Substitutions in an antibody Fv against D-alanine--poly(phosphoribitol) ligase subunit 2

The target was D-alanine--poly(phosphoribitol) ligase subunit 2 from Acidobacteriota.

Target sequence: MDKRAKITEIIERVSRKKAPGSDESLFDSGLLDSFALPDMVSELEAAFGVKIPDSDLNPRKFDTIERIETYLESLQ

Starting Fv, with heavy chain (HC) and light chain (LC) each numbered sequentially: VH: QVQLVQSGAEVKKPGASVKVSCKAFGYTFTRVFMHWVRQAPGQGLEWVGWIRLGRGITKYAQKFQGRVTMTRDTSISTAYMELSRLRSDDTAVYYCARVNSPRIDAMDSWGQGTMVTVSS VL: DIQMTQSPSSVSASVGDRVTIACQASQYVDDYLNWYQQRPGKAPQLLIYKASNLYSGVPSRFSGSGSGTDFTLTINSLQPEDFATYYCQQSFSLPRTFGGGTKLEIK

This is the structural model for those sequences.
Amino acid sequence: MDKRAKITEIIERVSRKKAPGSDESLFDSGLLDSFALPDMVSELEAAFGVKIPDSDLNPRKFDTIERIETYLESLQ
Amino acid sequence: QVQLVQSGAEVKKPGASVKVSCKAFGYTFTRVFMHWVRQAPGQGLEWVGWIRLGRGITKYAQKFQGRVTMTRDTSISTAYMELSRLRSDDTAVYYCARVNSPRIDAMDSWGQGTMVTVSS
Amino acid sequence: DIQMTQSPSSVSASVGDRVTIACQASQYVDDYLNWYQQRPGKAPQLLIYKASNLYSGVPSRFSGSGSGTDFTLTINSLQPEDFATYYCQQSFSLPRTFGGGTKLEIK
């Protein structure tokens, strides 16, 4: 709940649009573009106190709210 | 459309630093990425890193981490790459290259290159 | 790091020939694959983005294909100005990486 709410807020701030459902595409849908990915990752790192490896910075890992949440959990 | 003009050639000794500039003419400087790519004589292209010009976020290839710093001055539409503790194998042409559009997401504007020669 | 392997490293061809250059990624890159041309003494120039999209002003004799890990650049009816070095480059992940280049020489 807390994690998903933070992720949703970041997506809405970076996209300047309402976030979609948790299993809906962020990049394939065009809600976020390739320029948005580094901005979103930077905000996720700050909000969750994590370091996201450069090798993981790709649209596939971050394409849905569910994937982002699962990925962030794996960094524990 | 976007023209990138780089600073002139540099000759440096090992252990020195070099700072290459890349000035943009034409369209908006912010909200794009400036990449730096080098090419040693007779060799292929090697990515050094990029800077997100608006936010200043940087990412560097691991081999340059700790030796390279990328900055920008948006008021004069200029990006900079500084490489420190130079070695002879840093001898290369250094290009700035801009990714202008997320739709294309490719380096579609290139500077003319700056030759940096490191010799004792 | 995603390694990009180009083949051949060089090719000799005549004006009017059809030339095909291969590029293989060590890991999945979807269609985030770009092609650049570099003429001697010049900066690289974008030819193809997103595997198959022709960049503005690039002649239609150039085409790109592929996805995933295997990509191809094709030049139909080679022209004198096409003698250059060609590089593939993945934009899927960091660091960005280039292929080793394919030098196209006049026969």

All structures and effects on binding described here were predicted by computer, and none was measured in a laboratory.

LC S93F versus the starting design: in predicted binding, the advantage went to the variant. The serine, in CDR-L3, had only grazed target S55 and L57, whereas the phenylalanine lay against target N58. A larger side chain probably reached surface that serine was too short to cover. This variant became the current lead.

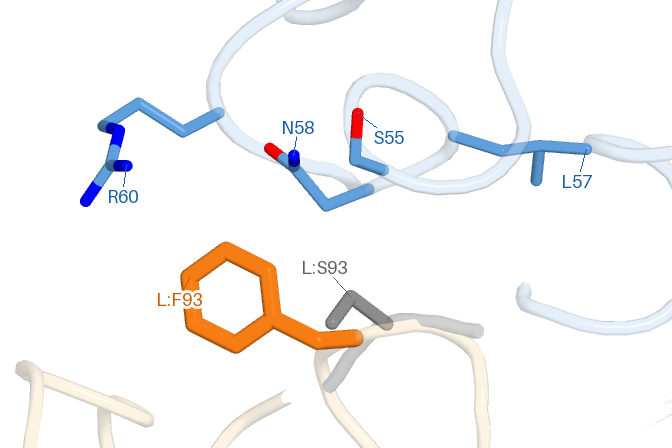
LC S93F beside target S55, L57, N58 and R60, with the old side chain in gray, the new one in orange and target residues in blue. Here and below, any dashes link polar atoms that lie close in one sampled model; some don't hold up in repeat predictions, and the text doesn't count them.

The HC K59R variant was judged detrimental to predicted binding. In CDR-H2, the lysine had rested against target D54 and formed a salt bridge with it. Arginine bridged to both D54 and E45 of the target, but the packing disappeared, as did a hydrogen bond from HC R52 to the backbone of target F35. Those losses may have outweighed the added charge pair, and lysine was kept.

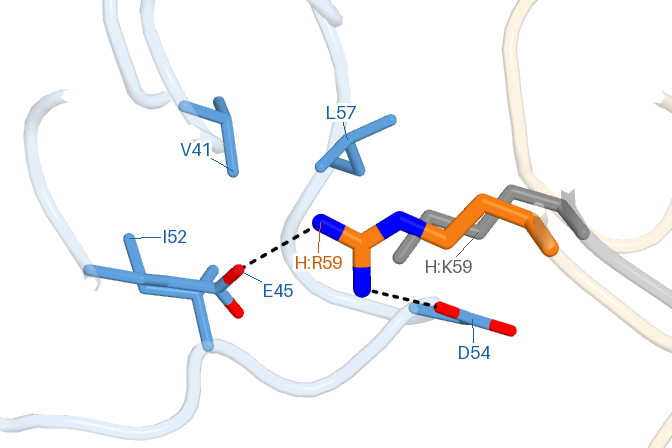
HC K59R with target E45, D54 and L57.

HC R52Y + HC P102E made a far worse binder in the prediction. HC R52, in CDR-H2, had paired with target D39 while both packing against target F35 and hydrogen bonding to its backbone. HC P102, in CDR-H3, had sat against target D33 and F35. The variant could not be placed reliably, so its contacts were unknown. Losing a salt bridge and bringing an acid near target D33 were both plausible causes. The current lead stood.

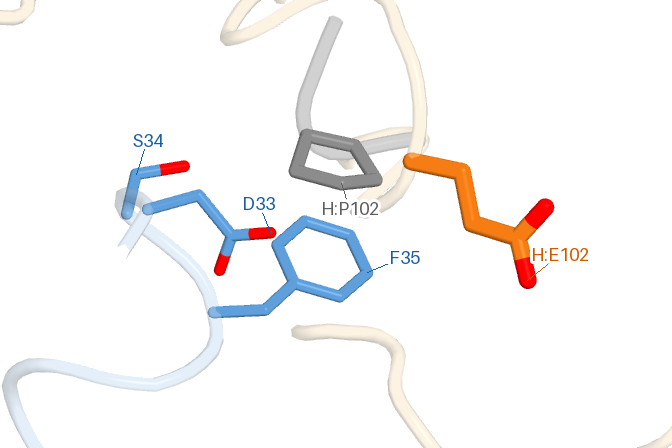
HC P102E, overlaid on the current lead's pose, with target D33, S34 and F35.

Think of HC F33L + HC K59R as a neutral change for predicted binding. In CDR-H1, leucine kept the phenylalanine's contact with target F35 but gave up target P38. The arginine again bridged to target E45 and D54, this time also reaching target L57 and the backbone of target I52. Elsewhere, HC I57 settled against target P38, D39 and S42, while HC R55 lost its salt bridge to target D39. Since HC K59R alone had been unfavorable, the leucine may have compensated for it. Neither substitution was adopted from this variant.

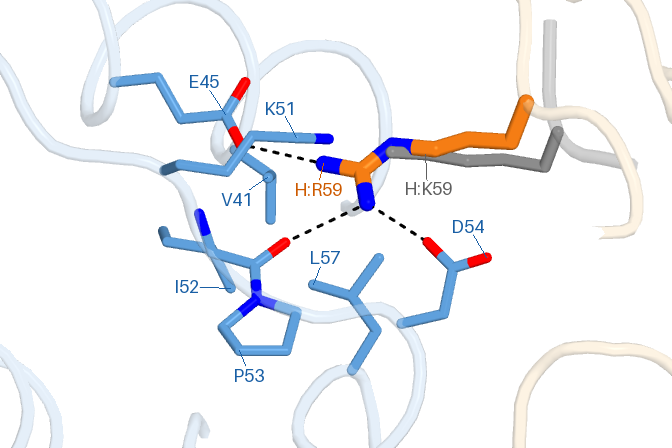
HC K59R with target E45, I52, D54 and L57.

With HC P102K + LC F92Y introduced, predicted affinity fell sharply. In the current lead, the proline met target D33 and F35, and LC F92 of CDR-L3 lay along target N58, P59 and R60. No trustworthy arrangement emerged for the variant. Lysine might seem a natural partner for target D33, but it lacks the ring with which proline restrains a loop. The effect of the added tyrosine hydroxyl could not be separated from this, and both substitutions were dropped.

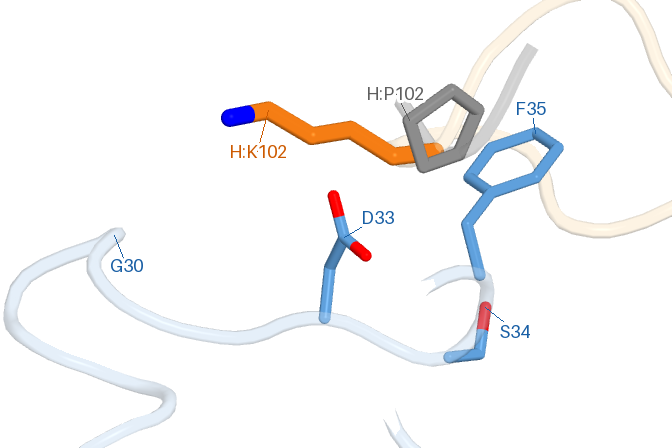
HC P102K with target G30, D33, S34 and F35.

HC S101D versus the current lead: the predicted advantage lay with the current lead, by a wide margin. This CDR-H3 serine had only brushed target F35, yet replacing it left the binding geometry uncertain. A carboxylate may have been costly beside a hydrophobic ring on an acidic surface, or it may have reshaped the loop. Even a residue with little contact can be hard to replace, and the serine stayed.

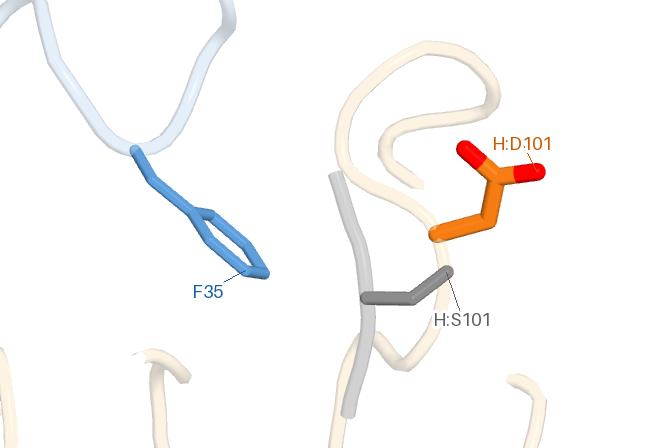
HC S101D with target F35.

For HC R55Y + HC D105T, the computed verdict was strongly detrimental. HC R55, in CDR-H2, had formed salt bridges with target D39 and E43, and HC D105, in CDR-H3, had hydrogen bonded to target S34. The new contacts could not be assigned with confidence. Tyrosine cannot supply a positive charge and threonine has less reach than aspartate, so either substitution could have been responsible. Neither was retained.

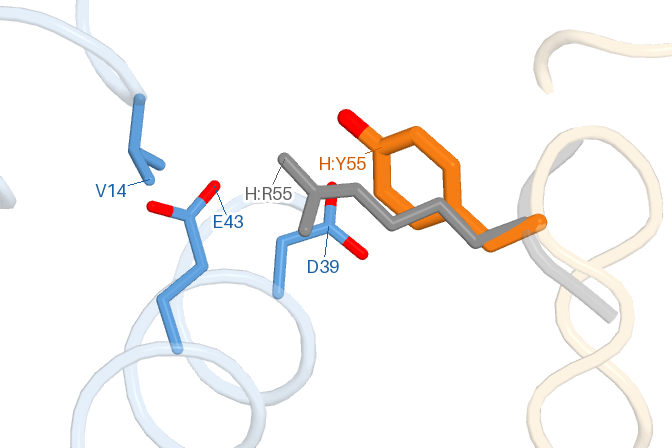
HC R55Y, overlaid on the current lead's pose, with target V14, D39 and E43.

HC S101D + LC F92Y gave a much poorer predicted binder. The light touch on target F35 and the packing along target N58, P59 and R60 gave way to a complex too uncertain to interpret. HC S101D had done comparable damage alone, so this variant said little about the tyrosine. The current lead was unchanged.

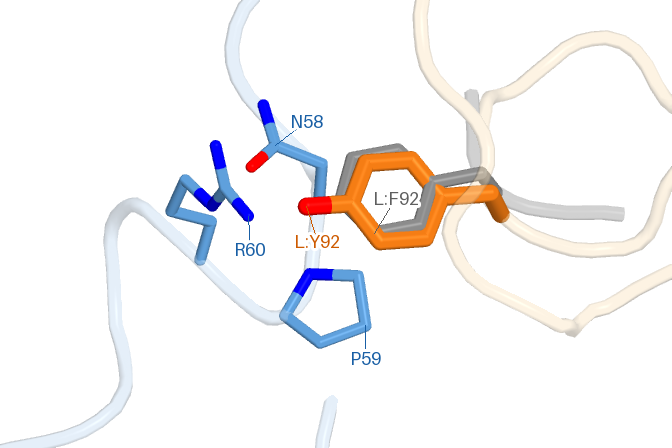
LC F92Y with target N58, P59 and R60.

HC V32G + HC F33L amounted to an upgrade in predicted binding. Position 32 of CDR-H1 stayed at the fringe of target F35, while position 33 shifted from target F35 and P38 to target S34 and F35. HC I57 gained contact with target P38, and HC K59 with target L57. Smaller side chains may have let the neighboring CDR-H2 fit more closely, although neither substitution was tested alone. Both joined LC S93F in the current lead.

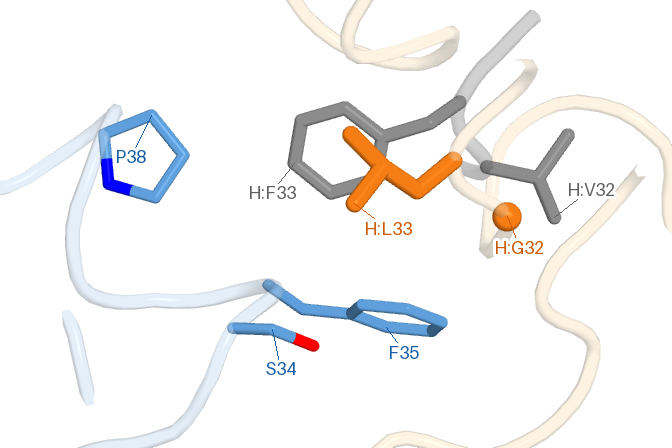
HC V32G + HC F33L with target S34, F35 and P38.

Once HC R52H + HC P102N were introduced, modelled affinity dropped steeply, and the Fv had no dependable placement. Histidine is shorter than arginine and mostly uncharged, so it was unlikely to preserve the salt bridge to target D39. Asparagine put a more flexible, polar residue where proline had met target D33 and F35. Either could explain the result, and the pair was discarded.

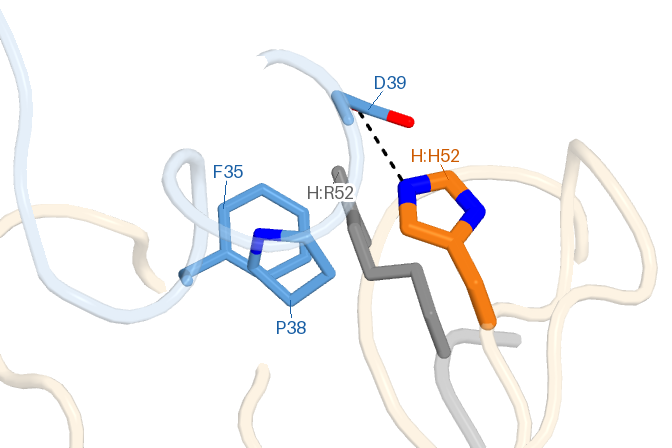
HC R52H with target F35, P38 and D39.

LC L94D versus the current lead: predicted binding heavily favored the current lead. The CDR-L3 leucine had nestled against target D54 and L57, and the variant yielded no credible complex. Aspartate would remove nonpolar contact and set a negative charge beside target D54, a likely source of repulsion. Leucine was kept.

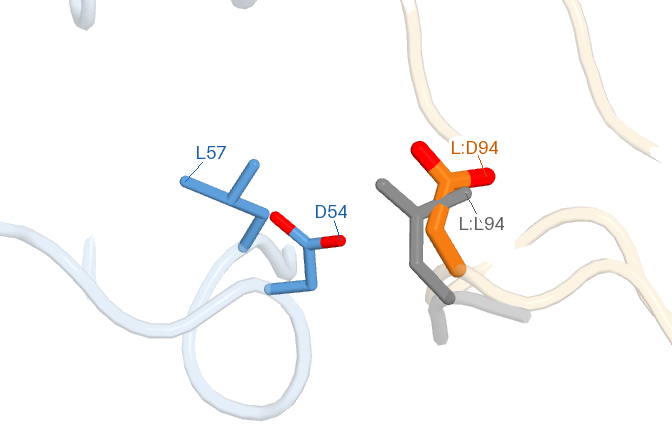
LC L94D, overlaid on the current lead's pose, with target D54 and L57.

The verdict on LC Y32Q + LC F92W was that it severely harmed predicted binding. LC Y32, in CDR-L1, had covered target P59, which LC F92 also contacted along with target N58 and R60. Aromatic rings pack well against proline, so glutamine may have removed useful surface, while tryptophan may have been too bulky. With no reliable structure and no single substitutions to compare, the cause remained open. The variant was set aside.

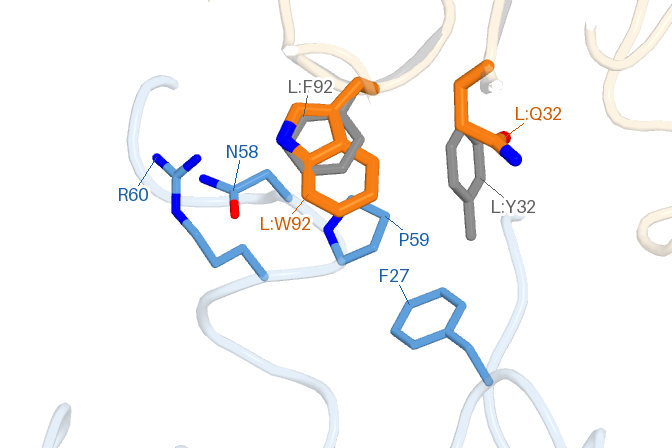
LC Y32Q + LC F92W, overlaid on the current lead's pose, with target N58, P59 and R60.

HC P102Y produced a far weaker binder by prediction. Here the proline was replaced alone, which was enough to leave the docking unresolved. Its compact ring probably suited the space beside target D33 and F35 and held CDR-H3 in shape. That reading also fitted the paired variants carrying glutamate, lysine or asparagine here. Proline remained in the current lead.

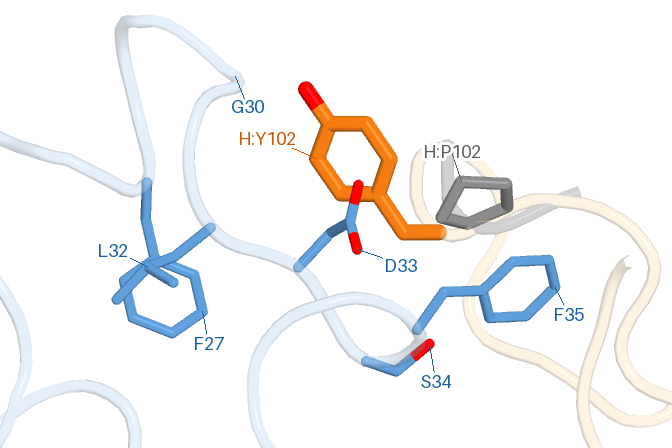
HC P102Y, overlaid on the current lead's pose, with target L32, D33, S34 and F35.

Think of HC R31Q + LC L94V as a downgrade to predicted binding. HC position 31, in CDR-H1, skimmed target F35 before and after, and valine met target D54 and L57 just as leucine had. The contacts therefore did not explain the decline. A shorter nonpolar side chain or the loss of a positive charge may have contributed. Neither substitution was carried forward.

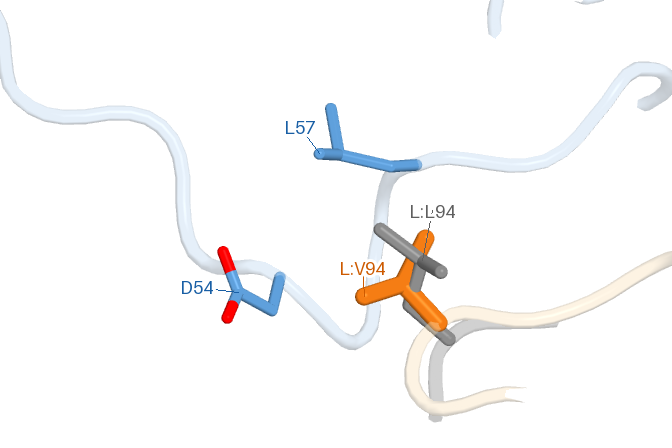
LC L94V with target D54 and L57.

With HC F29S + LC D30E introduced, predicted affinity rose. HC position 29, in CDR-H1, made no lasting target contact with either side chain. In CDR-L1, glutamate just reached target R60, which the shorter aspartate had not engaged. Meanwhile, HC R31 came to rest against target F35. The gain may have come from a shift in CDR-H1, weak attraction to target R60, or both. This variant became the current lead.

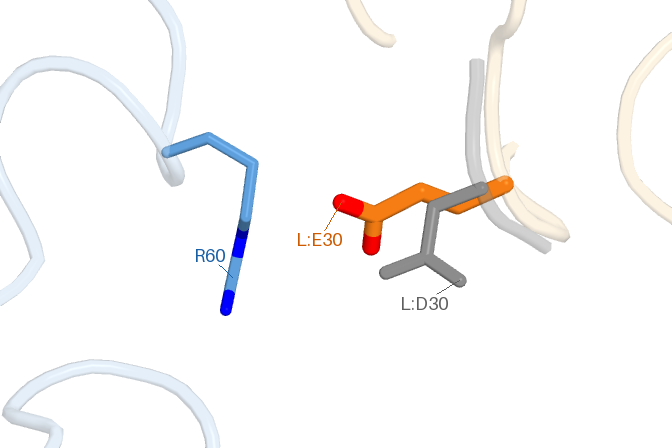
LC D30E with target R60.

HC R52Y + LC F92D versus the current lead: the current lead held a large advantage in predicted binding. The variant removed both the arginine that engaged target F35 and D39 and the ring that spanned target N58, P59 and R60, and its own contacts were indeterminate. Any attraction between the new aspartate and target R60 was apparently insufficient to compensate. The pair was rejected.

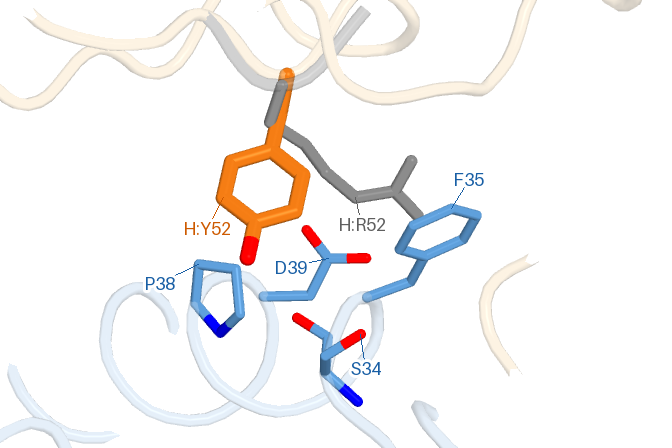
HC R52Y, overlaid on the current lead's pose, with target F35, P38 and D39.

The best design overall carried HC F29S + HC V32G + HC F33L + LC D30E + LC S93F. It was predicted to bind far better than the starting design, with a confidently modelled interface.

Final sequence: VH: QVQLVQSGAEVKKPGASVKVSCKAFGYTSTRGLMHWVRQAPGQGLEWVGWIRLGRGITKYAQKFQGRVTMTRDTSISTAYMELSRLRSDDTAVYYCARVNSPRIDAMDSWGQGTMVTVSS VL: DIQMTQSPSSVSASVGDRVTIACQASQYVEDYLNWYQQRPGKAPQLLIYKASNLYSGVPSRFSGSGSGTDFTLTINSLQPEDFATYYCQQSFFLPRTFGGGTKLEIK

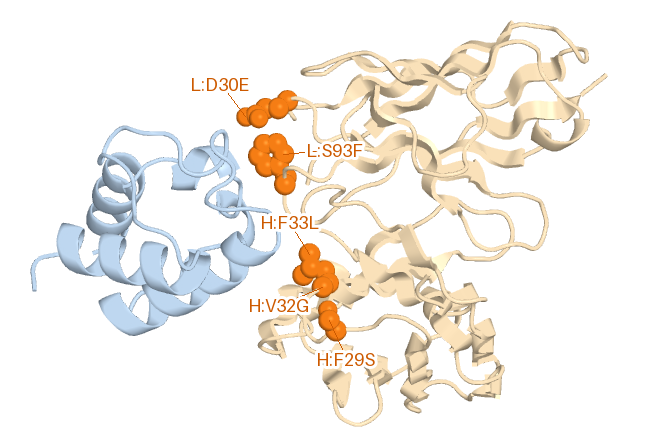
The whole final complex, with the target in pale blue, the binder in pale orange and side chains that differ from the start as orange spheres.

Taken together, the predictions favored a binder that surrounded target F35, using compact nonpolar side chains at HC L33, V99 and P102 along with HC R31 and R52. Nearby, the ring of HC W50 covered target P38, HC I57 met target S42, and HC D105 hydrogen bonded to target S34. The target's acids were matched by positive charges in CDR-H2: HC R52 for target D39, HC R55 for target D39 and E43, and HC K59 for target D54. The light chain supplied aromatic rings at LC Y32 and F92 around target P59, and a nonpolar LC L94 against target D54 and L57.

The predicted gains came mostly around this core, from variants with smaller CDR-H1 residues, one of which also lengthened the acid at LC position 30, and from LC F93, although that ring was not among the main contacts in the final complex. Single substitutions argued against aspartate at HC position 101 or LC position 94, tyrosine in place of HC P102 and, less strongly, arginine in place of HC K59. The predictions also favored leaving HC R52, R55 and D105 and LC Y32 and F92 intact, with the caveat that these were only ever changed alongside another residue.